Mutations in a minibinder against Toxin Doc

The target was Toxin Doc from Micromonosporaceae.

Target sequence: MIYLDVEDLVDIAAAVLAPQDVVIRDLGLLSMSAHRPQTRAFGHEPYPTVADKAAALLVALCMNHPLQDGNKRIALAAAWVFCGLHTGGQPEMTNDDAFNLVMGVAEGRLDVPEVSAALWKAGIVGS

Starting binder sequence: SVAERLAEFKALQREKEGSGSSEREDIEIVFEFLDILVEKYRASGSQSSDSYLEAVREIVAFLR

The two are predicted to dock like this:
Amino acid sequence: MIYLDVEDLVDIAAAVLAPQDVVIRDLGLLSMSAHRPQTRAFGHEPYPTVADKAAALLVALCMNHPLQDGNKRIALAAAWVFCGLHTGGQPEMTNDDAFNLVMGVAEGRLDVPEVSAALWKAGIVGS
Amino acid sequence: SVAERLAEFKALQREKEGSGSSEREDIEIVFEFLDILVEKYRASGSQSSDSYLEAVREIVAFLR
Repeated sequence: MIYLDVEDLVDIAAAVLAPQDVVIRDLGLLSMSAHRPQTRAFGHEPYPTVADKAAALLVALCMNHPLQDGNKRIALAAAWVFCGLHTGGQPEMTNDDAFNLVMGVAEGRLDVPEVSAALWKAGIVGS
Repeated sequence: SVAERLAEFKALQREKEGSGSSEREDIEIVFEFLDILVEKYRASGSQSSDSYLEAVREIVAFLR
């Protein structure tokens, strides 16, 4: 399993925010978001599959607001990059459905289980 | 080509600088980045996680 670190997340943010500078609001929250997919709790992995890990990353970036601007963009981008690292492709999801997924998380309507299920249905089935 | 698509993407980002944009327009930028990334990765001589991350870094370097 390959995880995106803070430097990777900043690179991804730079790509989707260009020519706008990446401004880190809270480096601690950015680091926590980067590490959420590999969290172990009570001797278990809360996010065992690729879809679970990508969902955890998306939700963490979206809800923790580690950047001054572009948190929704990096949440979607980082989750899709994470899926690509492990599958060689993208989730099979329309742009409308992906947009609505991100907005649902940002508005507090969707959490990790809902995002993971959407990714799994979009072909992210690796463990 | 990947190079042409990436150049057009960079130009688009510069053109949108200083304009207001909607949440939807912001997210559409992400989709274009991701499409270019997959295309660049597939055009590489290696199909590994390392080459996928290298493709990300190369795109970032181009956009700077």

All structures were modelled, and the effects on binding were predicted from them rather than measured.

1. The first variant had tryptophan in place of the binder's Tyr41, a helix 2 residue that rested against target Gly88. By prediction, the mutation appeared neutral for binding, and the starting design remained the current lead. Trp41 also lay against Gly88, which suggested that the larger ring found little extra surface to cover.

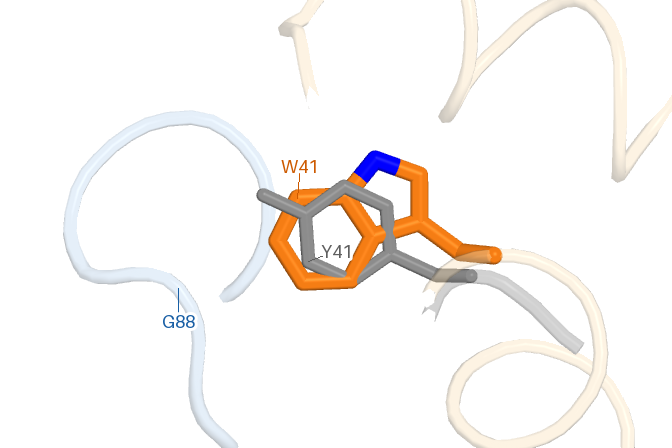
Tryptophan (orange) in place of Tyr41 (gray), with target Gly88 (blue). These views use one predicted model apiece and draw its polar contacts as dashes; some don't hold up in repeat predictions, and the text doesn't count them.

2. Tyrosine was put in place of Phe31, which contacted target Leu76, Asn95 and Ala98 from helix 2. With this mutation, the modelled complex was about as tight as before, and phenylalanine stayed. Tyr31 added hydrogen bonds to target Trp80 and the Met93 backbone, but binder Glu23, Ile27 and Ile29 lost some packing, which may have cancelled the gain.

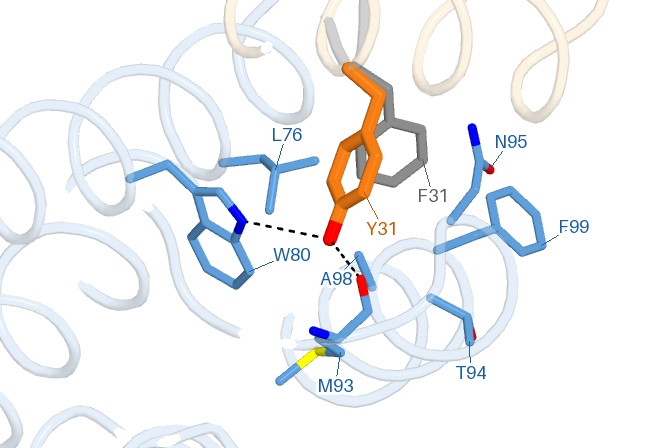
Tyrosine in place of Phe31, with target Leu76, Trp80, Met93, Asn95 and Ala98.

3. This variant had lysine in place of Glu23, valine in place of both Phe33 and Leu34, and arginine in place of Tyr52. Glu23 had formed a salt bridge with target Lys72. Phe33 had covered target Ala15 and Val16, Leu34 had met target Trp80, and Tyr52 had lain on target Val81, Gly84 and Leu85. The variant was predicted to bind far less strongly than the current lead and was dropped. It could not be placed reliably on the target. Reversed charge and lost hydrophobic packing were both plausible causes.

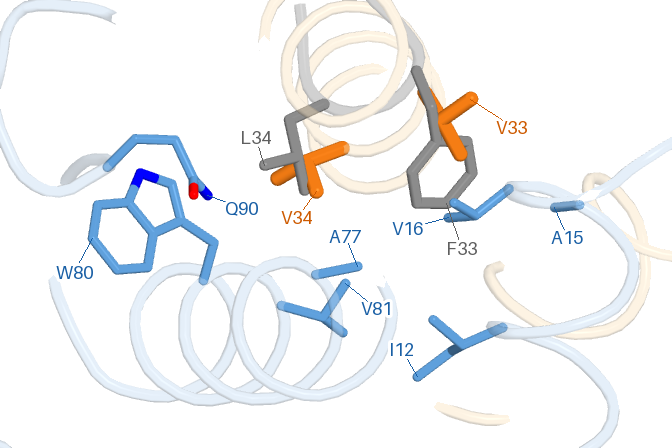
Valine in place of Leu34 and Phe33, with target Ala15, Val16, Ala77 and Trp80.

4. Threonine went in place of Glu17 and Val56, alanine in place of Arg24, and histidine in place of Tyr52. Glu17 had touched target Pro19, and Arg24 had paired with target Asp96. In helix 3, Tyr52 had covered target Val81, Gly84 and Leu85, while Val56 had grazed target Ile12 and Val81. In this binder, the mutations sharply reduced predicted binding and were not kept. No dependable bound structure emerged, so blaming the lost salt bridge or a more polar helix 3 remained conjecture.

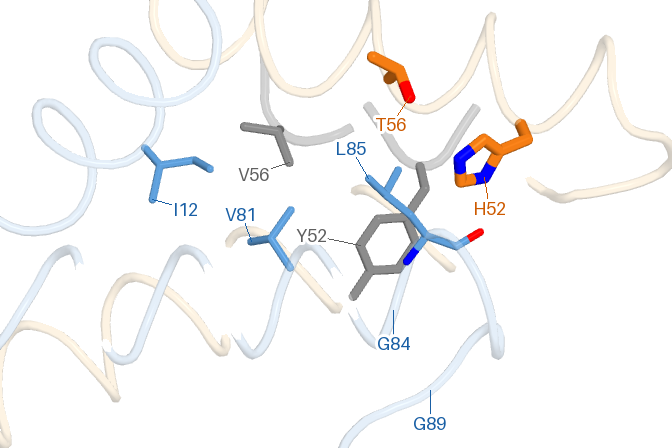
Histidine in place of Tyr52 and threonine in place of Val56, overlaid on the earlier design's pose, with target Ile12, Val81 and Leu85.

5. Phenylalanine was put in place of Val60, which sat against target Asp11 from helix 3. Computed binding strength seemed lower than for the current lead, so valine stayed. Phe60 only brushed target Asp11 and Ala15, suggesting that the ring was too bulky to settle against this helix.

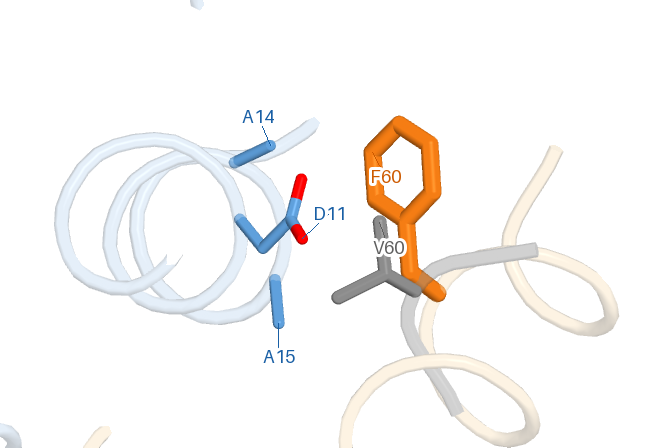
Phenylalanine in place of Val60, with target Asp11, Ala14 and Ala15.

6. This variant had glycine in place of Gln13, methionine in place of Ile29, phenylalanine in place of Tyr41 and glutamate in place of Leu53. Gln13, in helix 1, had hydrogen-bonded to the target backbone at Ala15 and Ala18. The others had touched target Val16, Gly88 and Leu85, respectively. The mutations rendered the binder far less potent in predicted binding and were discarded. Those contacts faded or vanished, and Glu53 sat near target Asp8, where like charges probably repelled.

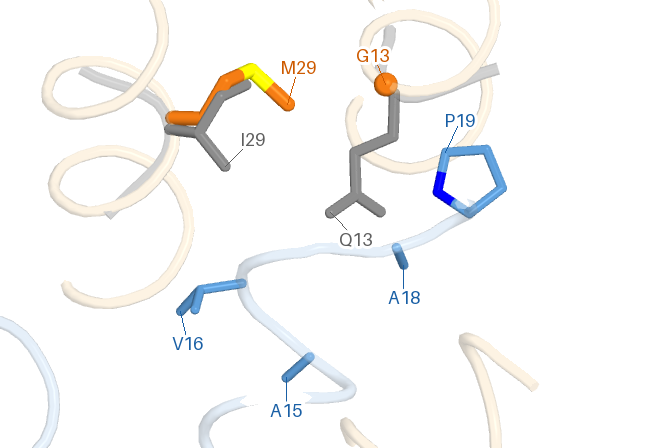
Glycine in place of Gln13 and methionine in place of Ile29, with target Ala15, Val16, Ala18 and Pro19.

7. Aspartate went in place of Phe33, the helix 2 residue covering target Ala15 and Val16. By prediction, the mutation appeared to compromise binding severely, and it was dropped. The bound arrangement was uncertain, but a short, charged side chain would likely be costly to bury against this nonpolar patch.

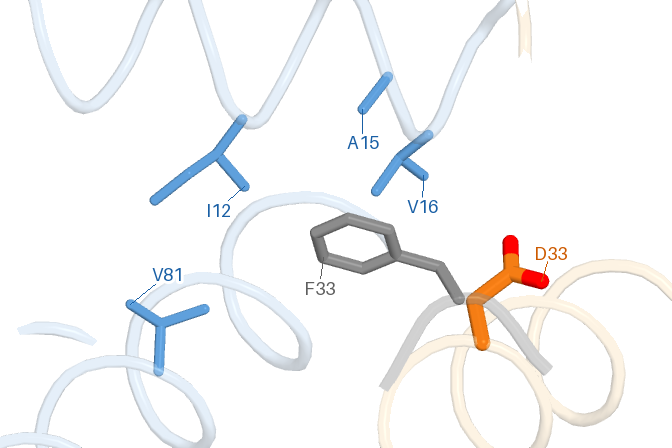
Aspartate in place of Phe33, with target Ile12, Ala15, Val16 and Val81.

8. Isoleucine was put in place of Phe9, glutamine in place of Phe31, glutamate in place of Tyr41 and asparagine in place of Val60. Phe9 had skimmed target Ala15, and Phe31 had contacted target Leu76, Asn95 and Ala98. Tyr41 had met target Gly88, and Val60 target Asp11. When these mutations were introduced, the modelled complex was much weaker, and none was kept. Gln31 no longer reached Ala98, Glu41 left Gly88, and Asn60 shifted to target Ala14 and Ala15. Exchanging aromatic rings for polar groups may have contributed.

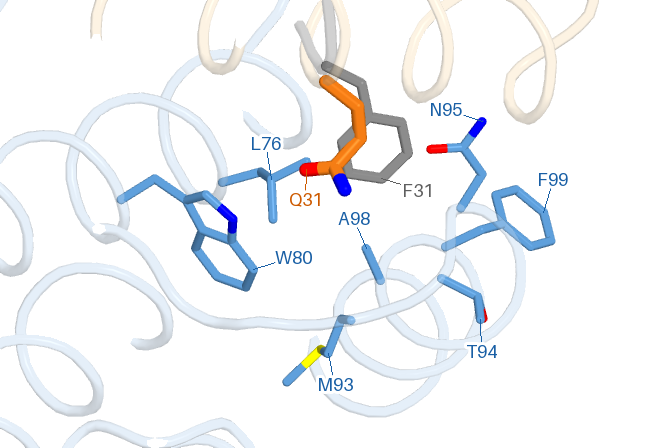
Glutamine in place of Phe31, with target Leu76, Asn95 and Ala98.

9. Tyrosine went in place of Leu37, a helix 2 residue in light contact with target Val81. The variant was predicted to bind much less strongly than the current lead and was set aside. Tyr37 pressed against Val81, but binder Asp35, Tyr41 and Ser49 lost interactions with target Gln90, Gly88 and Leu85, respectively. The larger ring may have wedged this end of the interface apart.

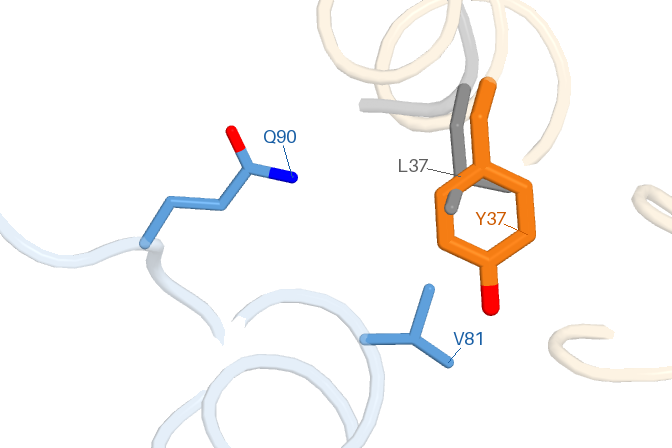
Tyrosine in place of Leu37, with target Val81 and Gln90.

10. Serine was put in place of Glu28, which only just reached target Asn95 from helix 2. In this binder, the mutation hardly altered predicted binding and was not adopted. Ser28 made no lasting contact with the target, so the glutamate had probably contributed little.

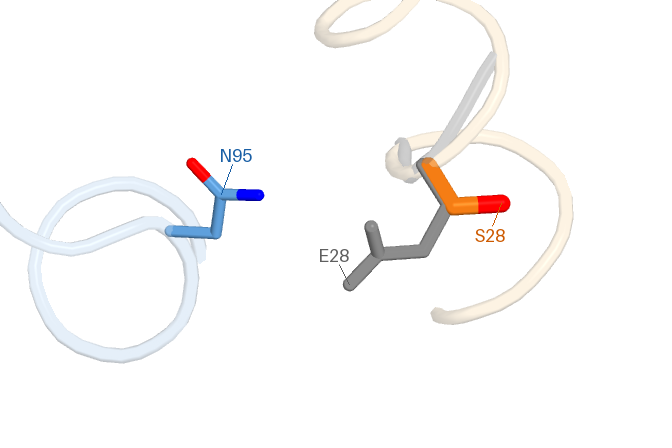
Serine in place of Glu28, with target Asn95.

11. This variant had phenylalanine in place of Gln13, tryptophan in place of Ile27, methionine in place of Leu37 and valine in place of Leu53. Gln13 had hydrogen-bonded to the target backbone, and Ile27 had nestled among target Arg73, Leu76 and Phe99. Leu37 had grazed target Val81, and Leu53 had met target Leu85. Computed binding strength seemed far lower than for the current lead, which was retained. Trp27 also reached target Lys72 and Val102, while binder Glu23 lost its salt bridge to Lys72. Crowding there and the missing Gln13 hydrogen bonds were both possible causes.

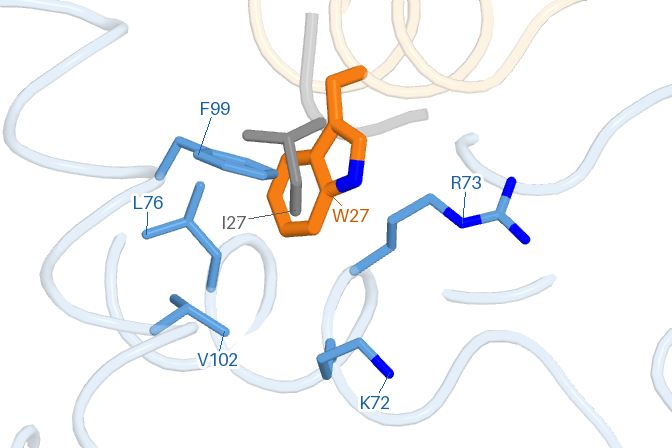
Tryptophan in place of Ile27, with target Lys72, Arg73, Leu76, Phe99 and Val102.

12. Alanine went in place of Asp35, which hydrogen-bonded to target Gln90 from helix 2. The mutation left the binder about equally potent in predicted binding and was not carried forward. Ala35 had no stable target contact. The lost bond was apparently worth little, perhaps because water could replace it.

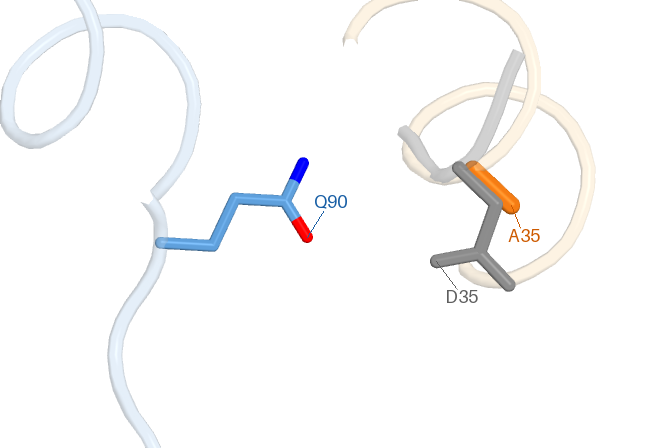
Alanine in place of Asp35, with target Gln90.

13. Methionine was put in place of Phe31, whose ring lay against target Leu76, Asn95 and Ala98. By prediction, the mutation appeared to boost binding, and this variant became the current lead. Met31 kept those partners, while binder Glu28 settled against target Asn95 and binder Leu34 against target Ala77. The packing lost with tyrosine was lost here too. A flexible, nonpolar side chain may have let helix 2 seat better than either ring did.

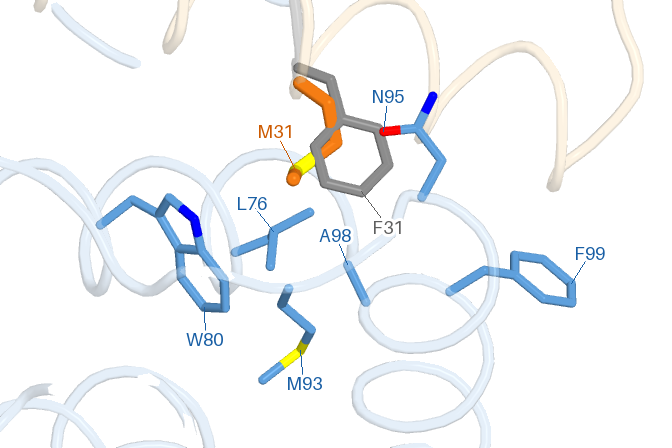
Methionine in place of Phe31, with target Leu76, Trp80, Asn95 and Ala98.

14. This variant had aspartate in place of Glu28, tryptophan in place of Tyr41, alanine in place of Val60 and valine in place of Leu63. In the current lead, Glu28 touched target Asn95, Tyr41 target Gly88, Val60 target Asp11 and Ala15, and Leu63 target Ala15. With the mutations introduced, the modelled complex was tighter, and all four joined Met31 in the current lead. Asp28 hydrogen-bonded to Asn95, Val63 additionally reached target Ala18, and Trp41 and Ala60 preserved the earlier contacts. The new bond or a closer fit of helix 3 may have helped. Only Trp41 had been tried alone, with little effect.

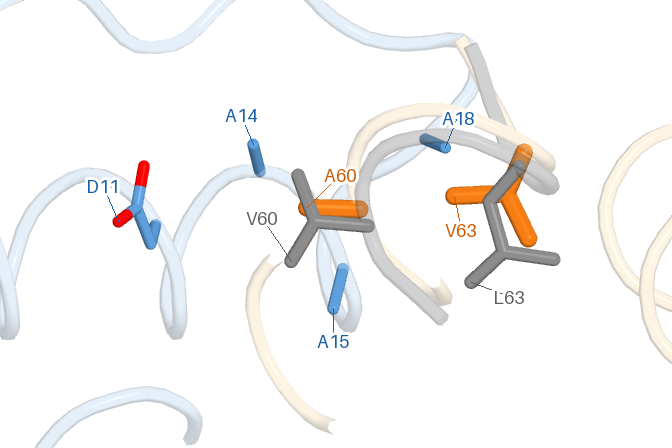
Alanine in place of Val60 and valine in place of Leu63, with target Asp11, Ala14, Ala15 and Ala18.

15. Glutamine went in place of Arg64, the binder's C-terminal residue, which skimmed target Ala14. The variant was predicted to bind about as strongly as the current lead, and arginine stayed. Gln64 was just as loosely engaged with Ala14, suggesting that this position lay at the margin of the interface.

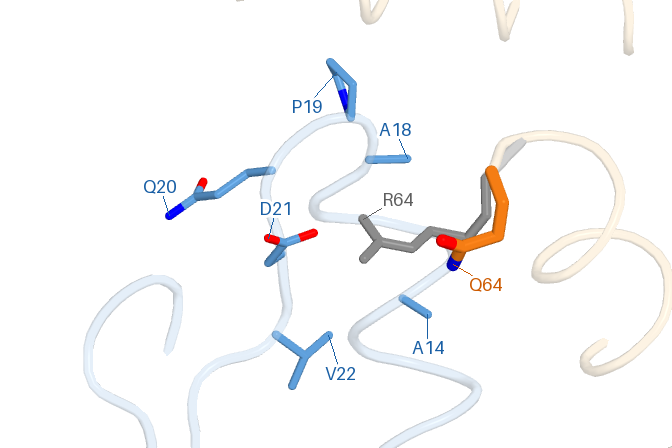
Glutamine in place of Arg64, with target Ala14, Ala18 and Pro19.

16. Histidine was put in place of Asp35, which in the current lead only brushed target Gln90. In this binder, the mutation left predicted binding essentially unchanged and was not kept. His35 made glancing contact with target Gln90 and Asn95. Like the alanine variant, this pointed to a tolerant position.

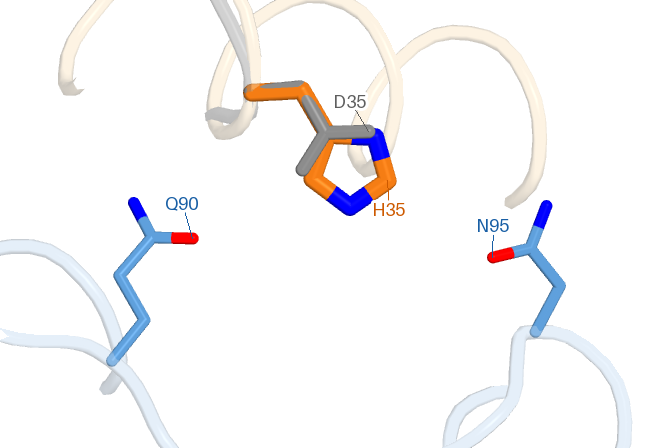
Histidine in place of Asp35, with target Gln90 and Asn95.

17. Glutamine went in place of Asp28, isoleucine in place of Leu37, tyrosine in place of Arg57 and methionine in place of Ile59. Asp28 had hydrogen-bonded to target Asn95, and Arg57 had leaned on target Asp11. Leu37 and Ile59 had grazed target Val81 and Ala15, respectively. Computed binding strength seemed far lower than for the current lead, and the variant was dropped. Tyr57 gained a hydrogen bond to target Asp8, but Gln28 scarcely reached Asn95, and Ile37 and Met59 had no steady partners. Losing the Asn95 bond and a positive charge beside two target aspartates may have outweighed the gain.

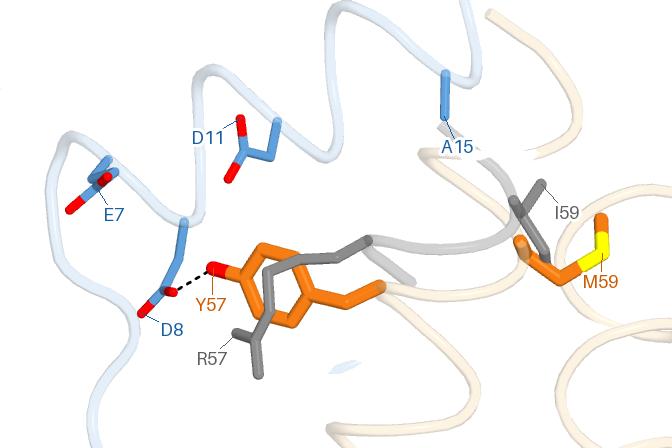
Tyrosine in place of Arg57 and methionine in place of Ile59, with target Glu7, Asp8, Asp11 and Ala15.

The best design overall was variant 14, which was predicted to bind more strongly than the starting binder. It differed from the start by Asp28, Met31, Trp41, Ala60 and Val63.

Final binder sequence: SVAERLAEFKALQREKEGSGSSEREDIDIVMEFLDILVEKWRASGSQSSDSYLEAVREIAAFVR

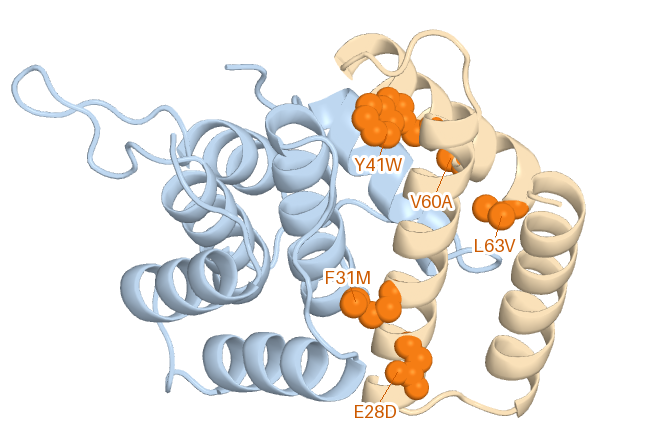
The final complex, with the target in pale blue, the binder in pale orange and the side chains that differ from the start as orange spheres.

The predictions favored a nonpolar face on binder helix 2, with Ile27, Val30, Met31, Phe33 and Leu34 covering target Ala15, Val16, Leu76, Ala77, Trp80, Ala98 and Phe99. Single mutations supported flexible methionine at 31 and a hydrophobic residue at 33. On helix 3, the favored design set Tyr52, Leu53 and Val56 against the target patch around Val81 and Leu85, with compact side chains at 60 and 63 facing target Ala15.

Around this core, it paired binder Glu23, Arg24 and Asp26 with the opposite charges of target Lys72, Asp96 and Arg73, and binder Gln13 and Asp28 supplied hydrogen bonds, although none of these interactions was tested alone. Binder positions 35 and 64 tolerated the replacements tried, and 41 accepted tyrosine or tryptophan. The predictions argued against aspartate at 33, against bulky rings at 37 or 60, and against giving up several established contacts at once.